Student: The target is the PTS sugar transporter subunit IIB from the Terrabacteria group.

Target sequence: MMNIVLACQYGASTDLLAVKMQEAAKRLQLDAVINAYSFTRLEQVVDAADLVLLGPQIRFKKKTLQEQFKDRNVEIMVVNTVDYGMLNGEKVLLDAIAEIQKKENRNSH

Starting minibinder: NREDEEFDREFERDLDELLRDASRRRRRQAGINAREVRRYVRRNDVDRREFYRELIAELRDFLEVVREEEQ

Predicted structure:
Amino acid sequence: MMNIVLACQYGASTDLLAVKMQEAAKRLQLDAVINAYSFTRLEQVVDAADLVLLGPQIRFKKKTLQEQFKDRNVEIMVVNTVDYGMLNGEKVLLDAIAEIQKKENRNSH
Amino acid sequence: NREDEEFDREFERDLDELLRDASRRRRRQAGINAREVRRYVRRNDVDRREFYRELIAELRDFLEVVREEEQ
């Protein structure tokens, strides 16, 4: 089961994206759980996360968060601006899965 | 209820105003519209006033990102 965390300032618009991603996961029969949070709550959830997706509005926080969580087994990405605005949950989900799989392949040896 | 309906109408006015100010950028936000938000709030137990306020703030920031990417 893949655990994907979305984050933005409050979590409101990312809640909308999370619903679209979860609908895509169910339709594609993928074992993924997607939840949205304010970025201020990331410390409490990152240890269970395989990937953190940042809303474009907080993209400037990527480096700081990567440094903060560098010793954790979590990857951090920024959601593509067009996909975010279109609520293209399937595209965001498939990109997230591809990144998680690339990380797993790097670690399999 | 009537209070929820008032919050819904206020949100729709705020959204319309926000999109009018960013009309050329509206295509990049077409997925986040009144219909999608209404579907979400009907299916989830949210504090509508707080959710709408937070959502509008995040959408305003998003449209600024779009503006910056266009220069």

All structures and binding effects here are computational predictions, with no experimental measurements behind them.

What happens when the first candidate changes the binder with E36S, E58L and F62N?

Tutor: Predicted affinity decreases sharply, and no reliable binding arrangement emerges. In the template, the best design so far, helix 4 residue E58 hydrogen bonds to the target's Y10–S13 backbone and S13 side chain, which leucine cannot do. F62 lies against the target's P56, Q57, T81, Y84 and G85, and E36 in helix 3 forms a salt bridge with its K20. Any of these could be missed.

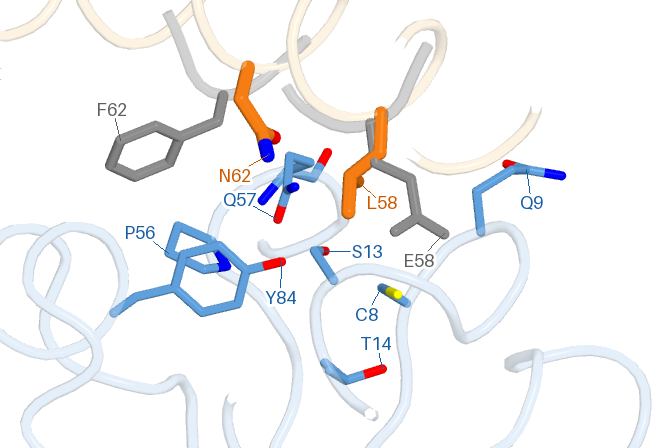
E58L and F62N are laid onto the earlier pose near target C8, S13, P56 and Y84, with old side chains gray, new ones orange and target residues blue. These views use one predicted model apiece and draw its polar contacts as dashes; the text follows the consensus of the predictions, so the two can differ.

Student: What about A30P with Y40F?

Tutor: The predicted effect is negative. The binder's loop residue A30 rests on target M86, whereas proline only grazes G85. In helix 3, F40 still covers target D15, L16 and V19 but lacks tyrosine's hydroxyl for bonding to D15. Binder F51 gains contact with target L16, yet the pair loses overall.

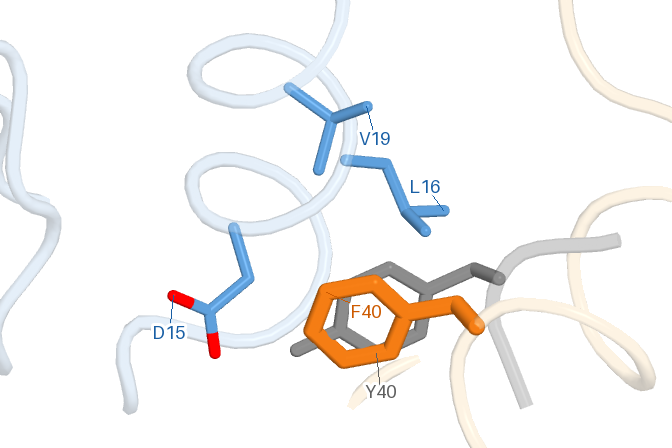
Y40F is shown with target D15, L16 and V19.

Student: And R27H with E54Q?

Tutor: This candidate scores below the template. Position 27 in helix 2 has no lasting contact either way, and Q54 in helix 4 leans on target Y10 just as E54 does. The contacts leave the decline unexplained.

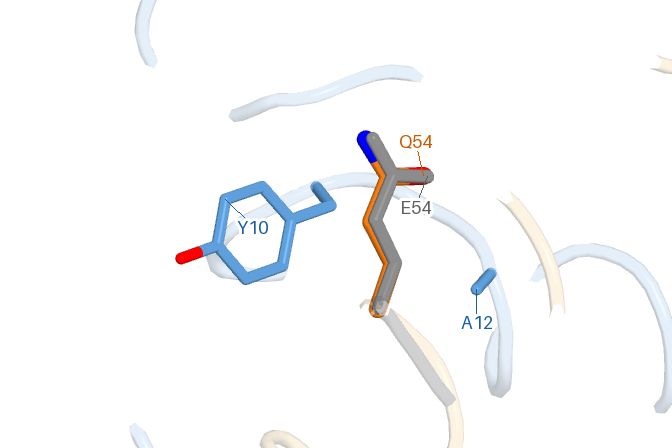
E54Q appears beside target Y10 and A12.

Student: How does A30G with E58L fare?

Tutor: It is expected to be a much weaker binder, with no dependable placement. Glycine removes the methyl group beside target M86, and leucine again removes E58's carboxylate. That group suits the start of the target's A12 helix, where exposed backbone NH groups favor a negative partner, so its loss is a plausible cause.

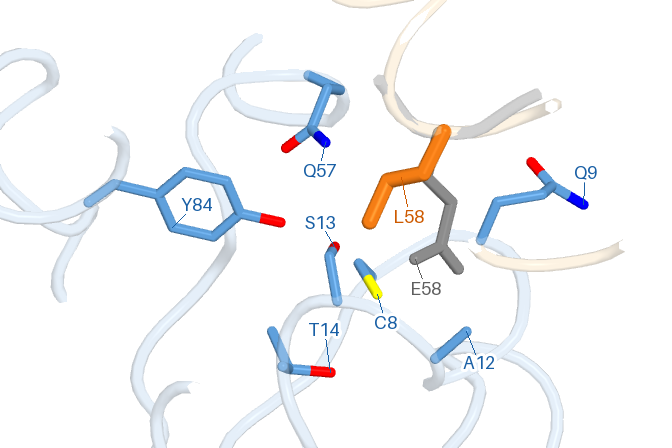
E58L is overlaid on the earlier pose near target C8, A12, S13 and Q57.

Student: Suppose the changes are R28Y, E58Q and V65L.

Tutor: They are predicted to destabilize the complex greatly. Neutral Q58 still bonds to target A12 and S13, but no longer to Y10, G11 or Q57. Y28 in helix 2 settles on target V82 and M86, where arginine makes only glancing contact with G85 and M86. L65 in helix 4 trades target P56 and R59 for T81. Binder G31 also switches its backbone bond from target G85 to K20, suggesting that the binder shifts.

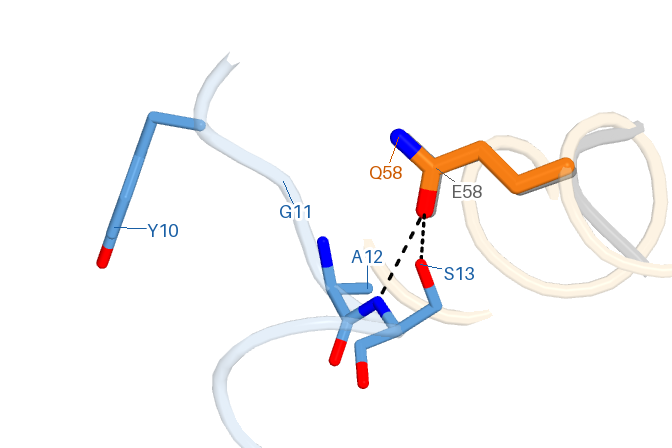
E58Q is shown at target Y10, G11, A12 and S13, with the old binder laid onto the new pose.

Student: What do I32F and F62L do?

Tutor: Predicted affinity is about unchanged, so the template stays. Loop residue I32 touches only target L87, while the larger F32 also reaches S13, L16, Y84 and G85. L62, however, retains just Q57 and Y84 from the patch phenylalanine covers. A gain and a loss may be cancelling.

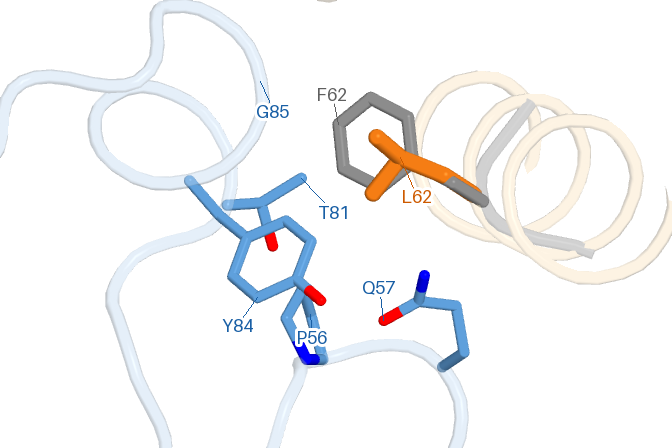
F62L is shown among target P56, Q57, T81, Y84 and G85.

Student: How about R28V, A30V and E54F?

Tutor: The predicted effect is strongly negative, and the binder's position becomes uncertain. In the template, A30 meets target M86, R28 brushes it, and E54 meets Y10. All the replacements are hydrophobic, but branched valines may disturb the local backbone, or the ring may fit poorly beside Y10.

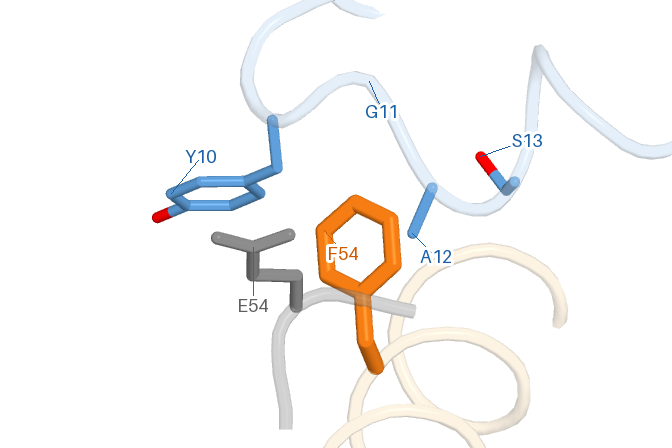
E54F appears with target Y10, G11, A12 and S13.

Student: What comes of F51S, A57F and E58W?

Tutor: This candidate scores far below the template and has no trustworthy docked structure. All three changes lie in helix 4. Serine removes the ring resting on target A12, phenylalanine adds bulk where A57 skims target Y10, and tryptophan replaces E58's carboxylate. Crowding and lost hydrogen bonds are both plausible.

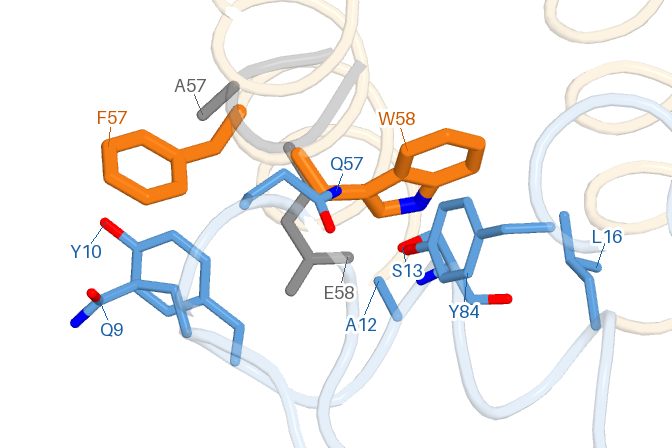
E58W and A57F are laid onto the earlier pose near target Y10, A12, S13 and Q57.

Student: And E36L with E69R?

Tutor: Predicted affinity falls steeply. L36 still touches target K20 but cannot form a salt bridge. Near the end of helix 4, E69's hydrogen bond to target T81 gives way to an arginine close to the target's R59, which probably repels it. The binder's E68–R59 salt bridge and G31–G85 backbone bond to the target disappear too.

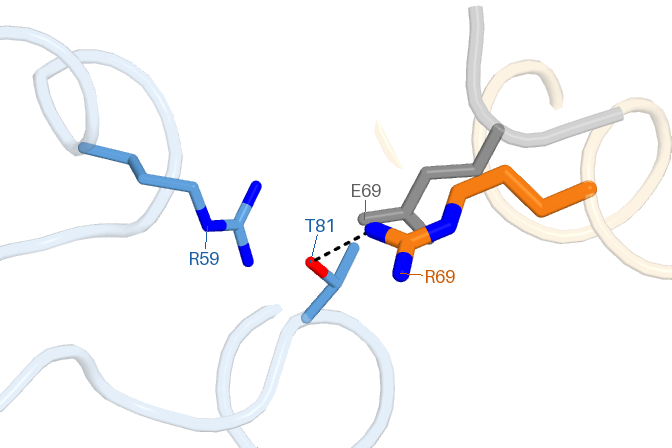
E69R is shown with target R59 and T81.

Student: What about Y40R, R43K and E68R?

Tutor: A weaker binder is expected. R40 keeps tyrosine's neighbors and forms a salt bridge with target D15. But K43 in helix 3 loses arginine's bridge to target E23, and R68 loses glutamate's bridge to target R59. The new pairing apparently does not make up for those losses.

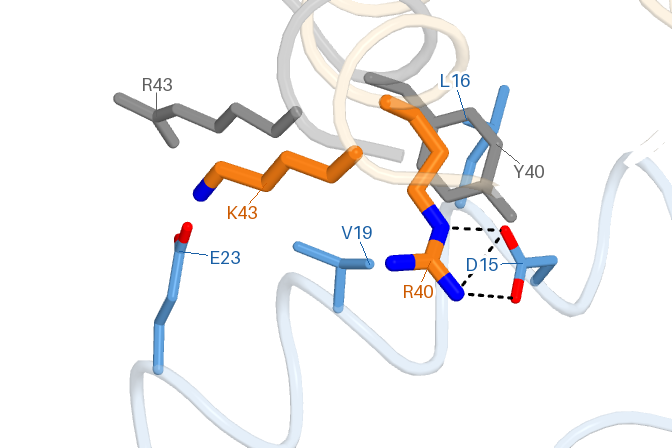
Y40R and R43K appear with target D15, L16, V19 and E23.

Student: How do G31M, Y40N and F62I turn out?

Tutor: They are predicted to destabilize the complex severely, leaving its arrangement unresolved. Binder G31 bonds backbone to backbone with target G85, and methionine may not tolerate the loop shape this requires. The other changes remove rings that cover target L16 and V19 on one side, and P56 and Y84 on the other.

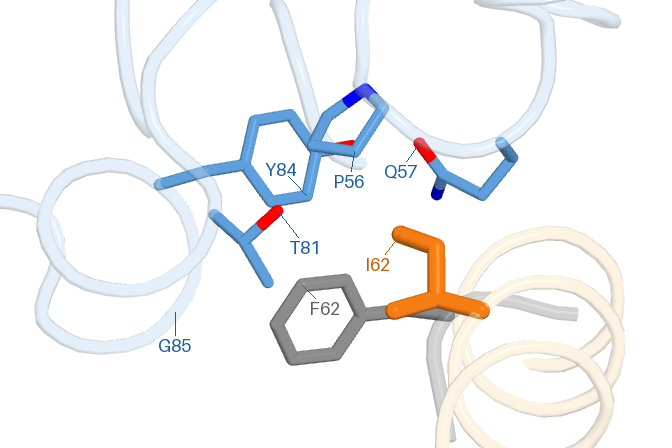
F62I is overlaid on the earlier pose near target P56, Q57, T81, Y84 and G85.

Student: And Q29A, Y40L and E58Q?

Tutor: The candidate scores far below the template, without a credible placement. Q29 in helix 2 only grazes target G85, while leucine gives up Y40's ring and its bond to target D15. Glutamine at 58 is again part of a large decline, suggesting that glutamate's shape without its charge is insufficient.

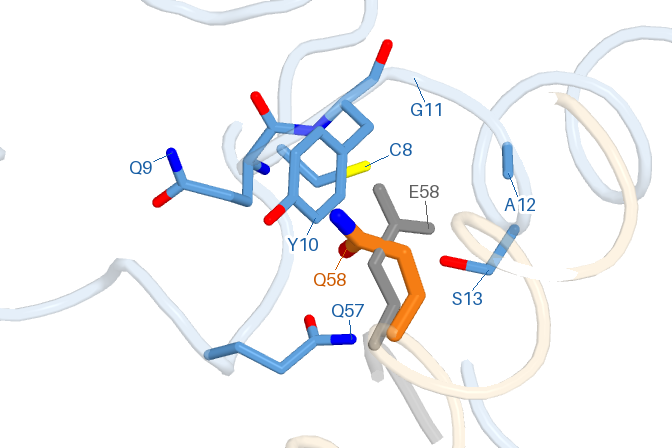
E58Q is laid onto the earlier pose beside target C8 through S13 and Q57.

Student: What is the effect of Q29N, A30K and F51I?

Tutor: The predicted effect is very negative. K30 still meets target M86, but N29 loses a faint contact with G85, and I51 no longer reaches A12. Binder G31 loses its bond to target G85, and binder Y40 leaves target V19. The binder seems to sit less snugly, though no single change can be blamed.

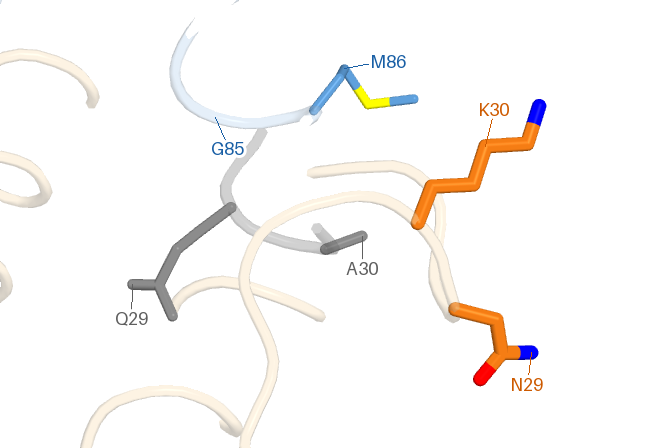
A30K and Q29N are shown with target G85 and M86.

Student: Suppose we take R43I, E58R and D61A.

Tutor: Predicted affinity decreases drastically, and no convincing complex forms. Isoleucine cannot keep R43's salt bridge with target E23, and alanine shortens the helix 4 residue resting on target Q57. Arginine at 58 brings a bulky positive group to backbone NH groups that favor an acceptor, probably a serious mismatch.

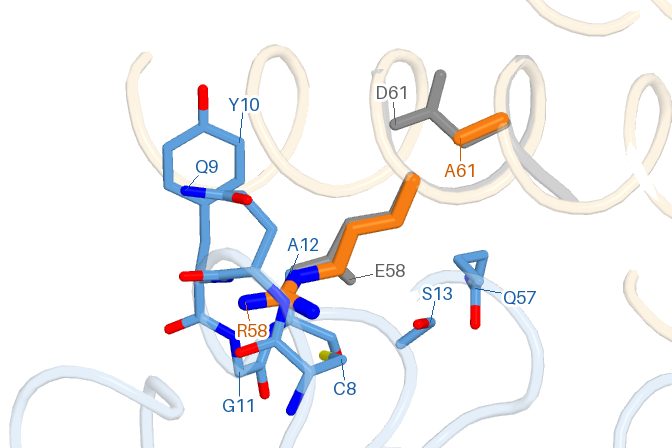
E58R and D61A are overlaid on the earlier pose near target Y10, G11, A12, S13 and Q57.

Student: What about D21A, I32F and Y40F?

Tutor: These are predicted to stabilize the complex, and all three enter the new template. F32 again spreads beyond target L87 to S13, L16, Y84 and G85, now with binder F62 intact. F40 keeps its packing without the bond to target D15, and position 21 in helix 1 has no regular contact before or after. Binder A30 gains a backbone bond to target G85, while binder F51 replaces L55 against target L16. F32's broader coverage is an attractive explanation, but it is not isolated.

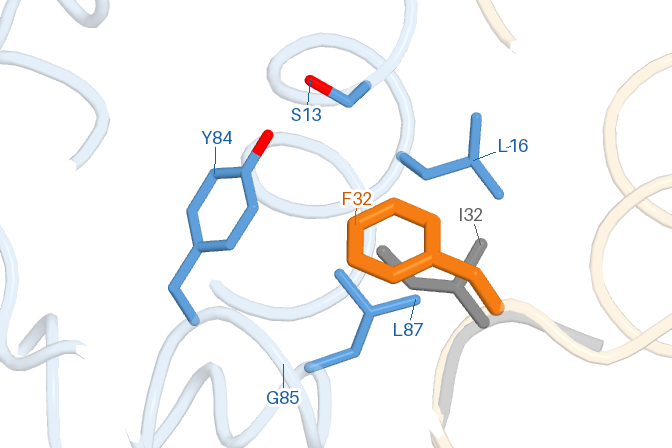
I32F is shown among target S13, L16, Y84, G85 and L87.

Student: How do V37A, E58V and E69M compare with that?

Tutor: The result is expected to be a far weaker binder, with no reliable orientation. V37 in helix 3 only brushes target L16. The nonpolar replacements at 58 and 69 probably matter more, since they cannot supply the side-chain hydrogen bonds to target Y10–S13 and T81.

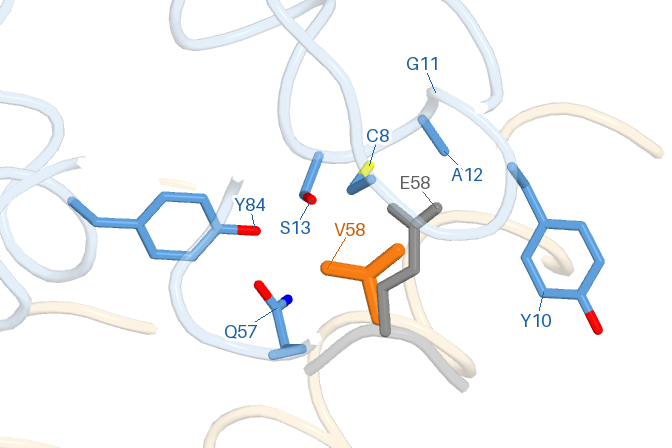
E58V is laid onto the earlier pose near target Y10, G11, A12 and S13.

Student: And S23G with R67K?

Tutor: Predicted affinity increases, so both changes are carried forward. Neither loop position 23 nor helix 4 position 67 holds a contact with the target, before or after. Glycine might ease a turn in the binder, but the contacts do not account for the gain.

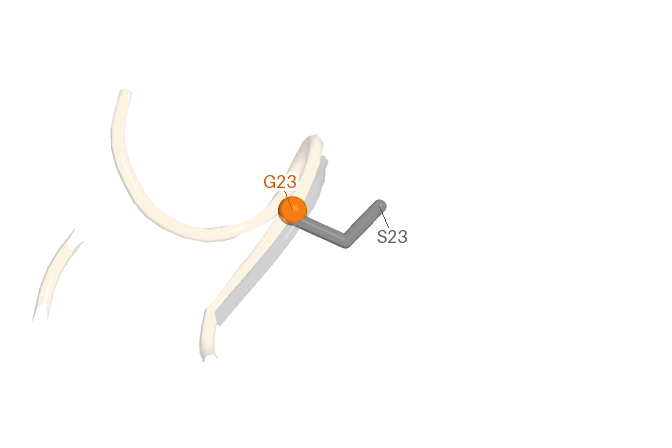
S23G is shown with no target residue close enough to draw.

Student: What happens with A30G, D61T and E69Q?

Tutor: This candidate scores far below the new template, and its placement is unreliable. A30 now both bonds to target G85 and rests on M86, and glycine may loosen that loop. Threonine alters the side chain against target Q57, while glutamine removes the charge beside target T81. Their separate effects are unknown.

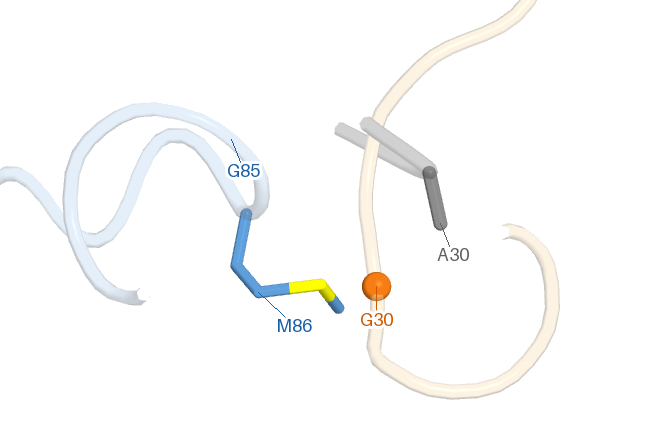
A30G is overlaid on the earlier pose beside target G85 and M86.

Student: What about R27T and E36Y?

Tutor: The predicted effect is essentially neutral, and the template stays. Position 27 skims target M86 either way. Y36 exchanges the salt bridge with target K20 for packing on L16, K20 and L87, plus a hydrogen bond to L16's backbone. Binder E69 gains a salt bridge with target R59 as binder V65 leaves it. These trades appear to balance.

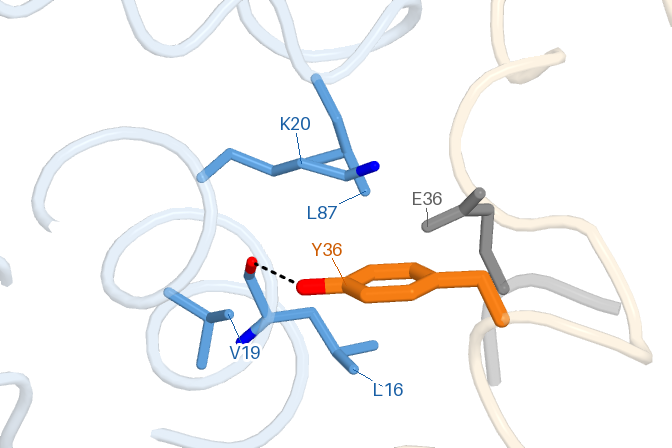
E36Y appears with target L16, V19, K20 and L87.

Student: Which design is best overall?

Tutor: The one carrying D21A, S23G, I32F, Y40F and R67K. It is expected to be a much stronger binder than the start, and its interface is predicted with confidence.

Final sequence: NREDEEFDREFERDLDELLRAAGRRRRRQAGFNAREVRRFVRRNDVDRREFYRELIAELRDFLEVVKEEEQ

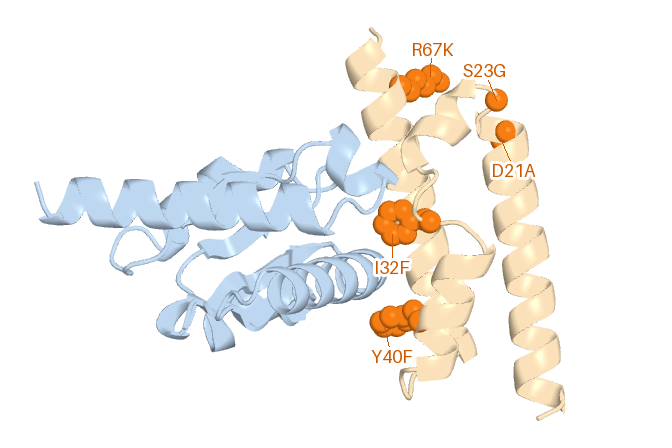
The whole final complex shows the target in pale blue, the binder in pale orange and side chains that differ from the start as orange spheres.

Student: What does this target want from a binder?

Tutor: The predictions most consistently favor glutamate at binder position 58, facing the target's Y10–S13 backbone. Every candidate replacing it scores far lower, although each carries other changes too.

Around that anchor they favor aromatic packing: F32 between target L16 and Y84–L87, F62 over P56, Q57 and Y84, F40 over L16 and V19, and F51 on A12 and L16. The small loop residues A30 and G31 make backbone bonds to target G85. At the edges, acidic E68 and E69 suit target R59 and T81, while glutamate or tyrosine at 36 appears acceptable beside K20.

The predictions argue against neutral, bulky or positive replacements at 58, positive charge near target R59, reshaping the loop at 30 and 31, and trading the interface rings for smaller side chains.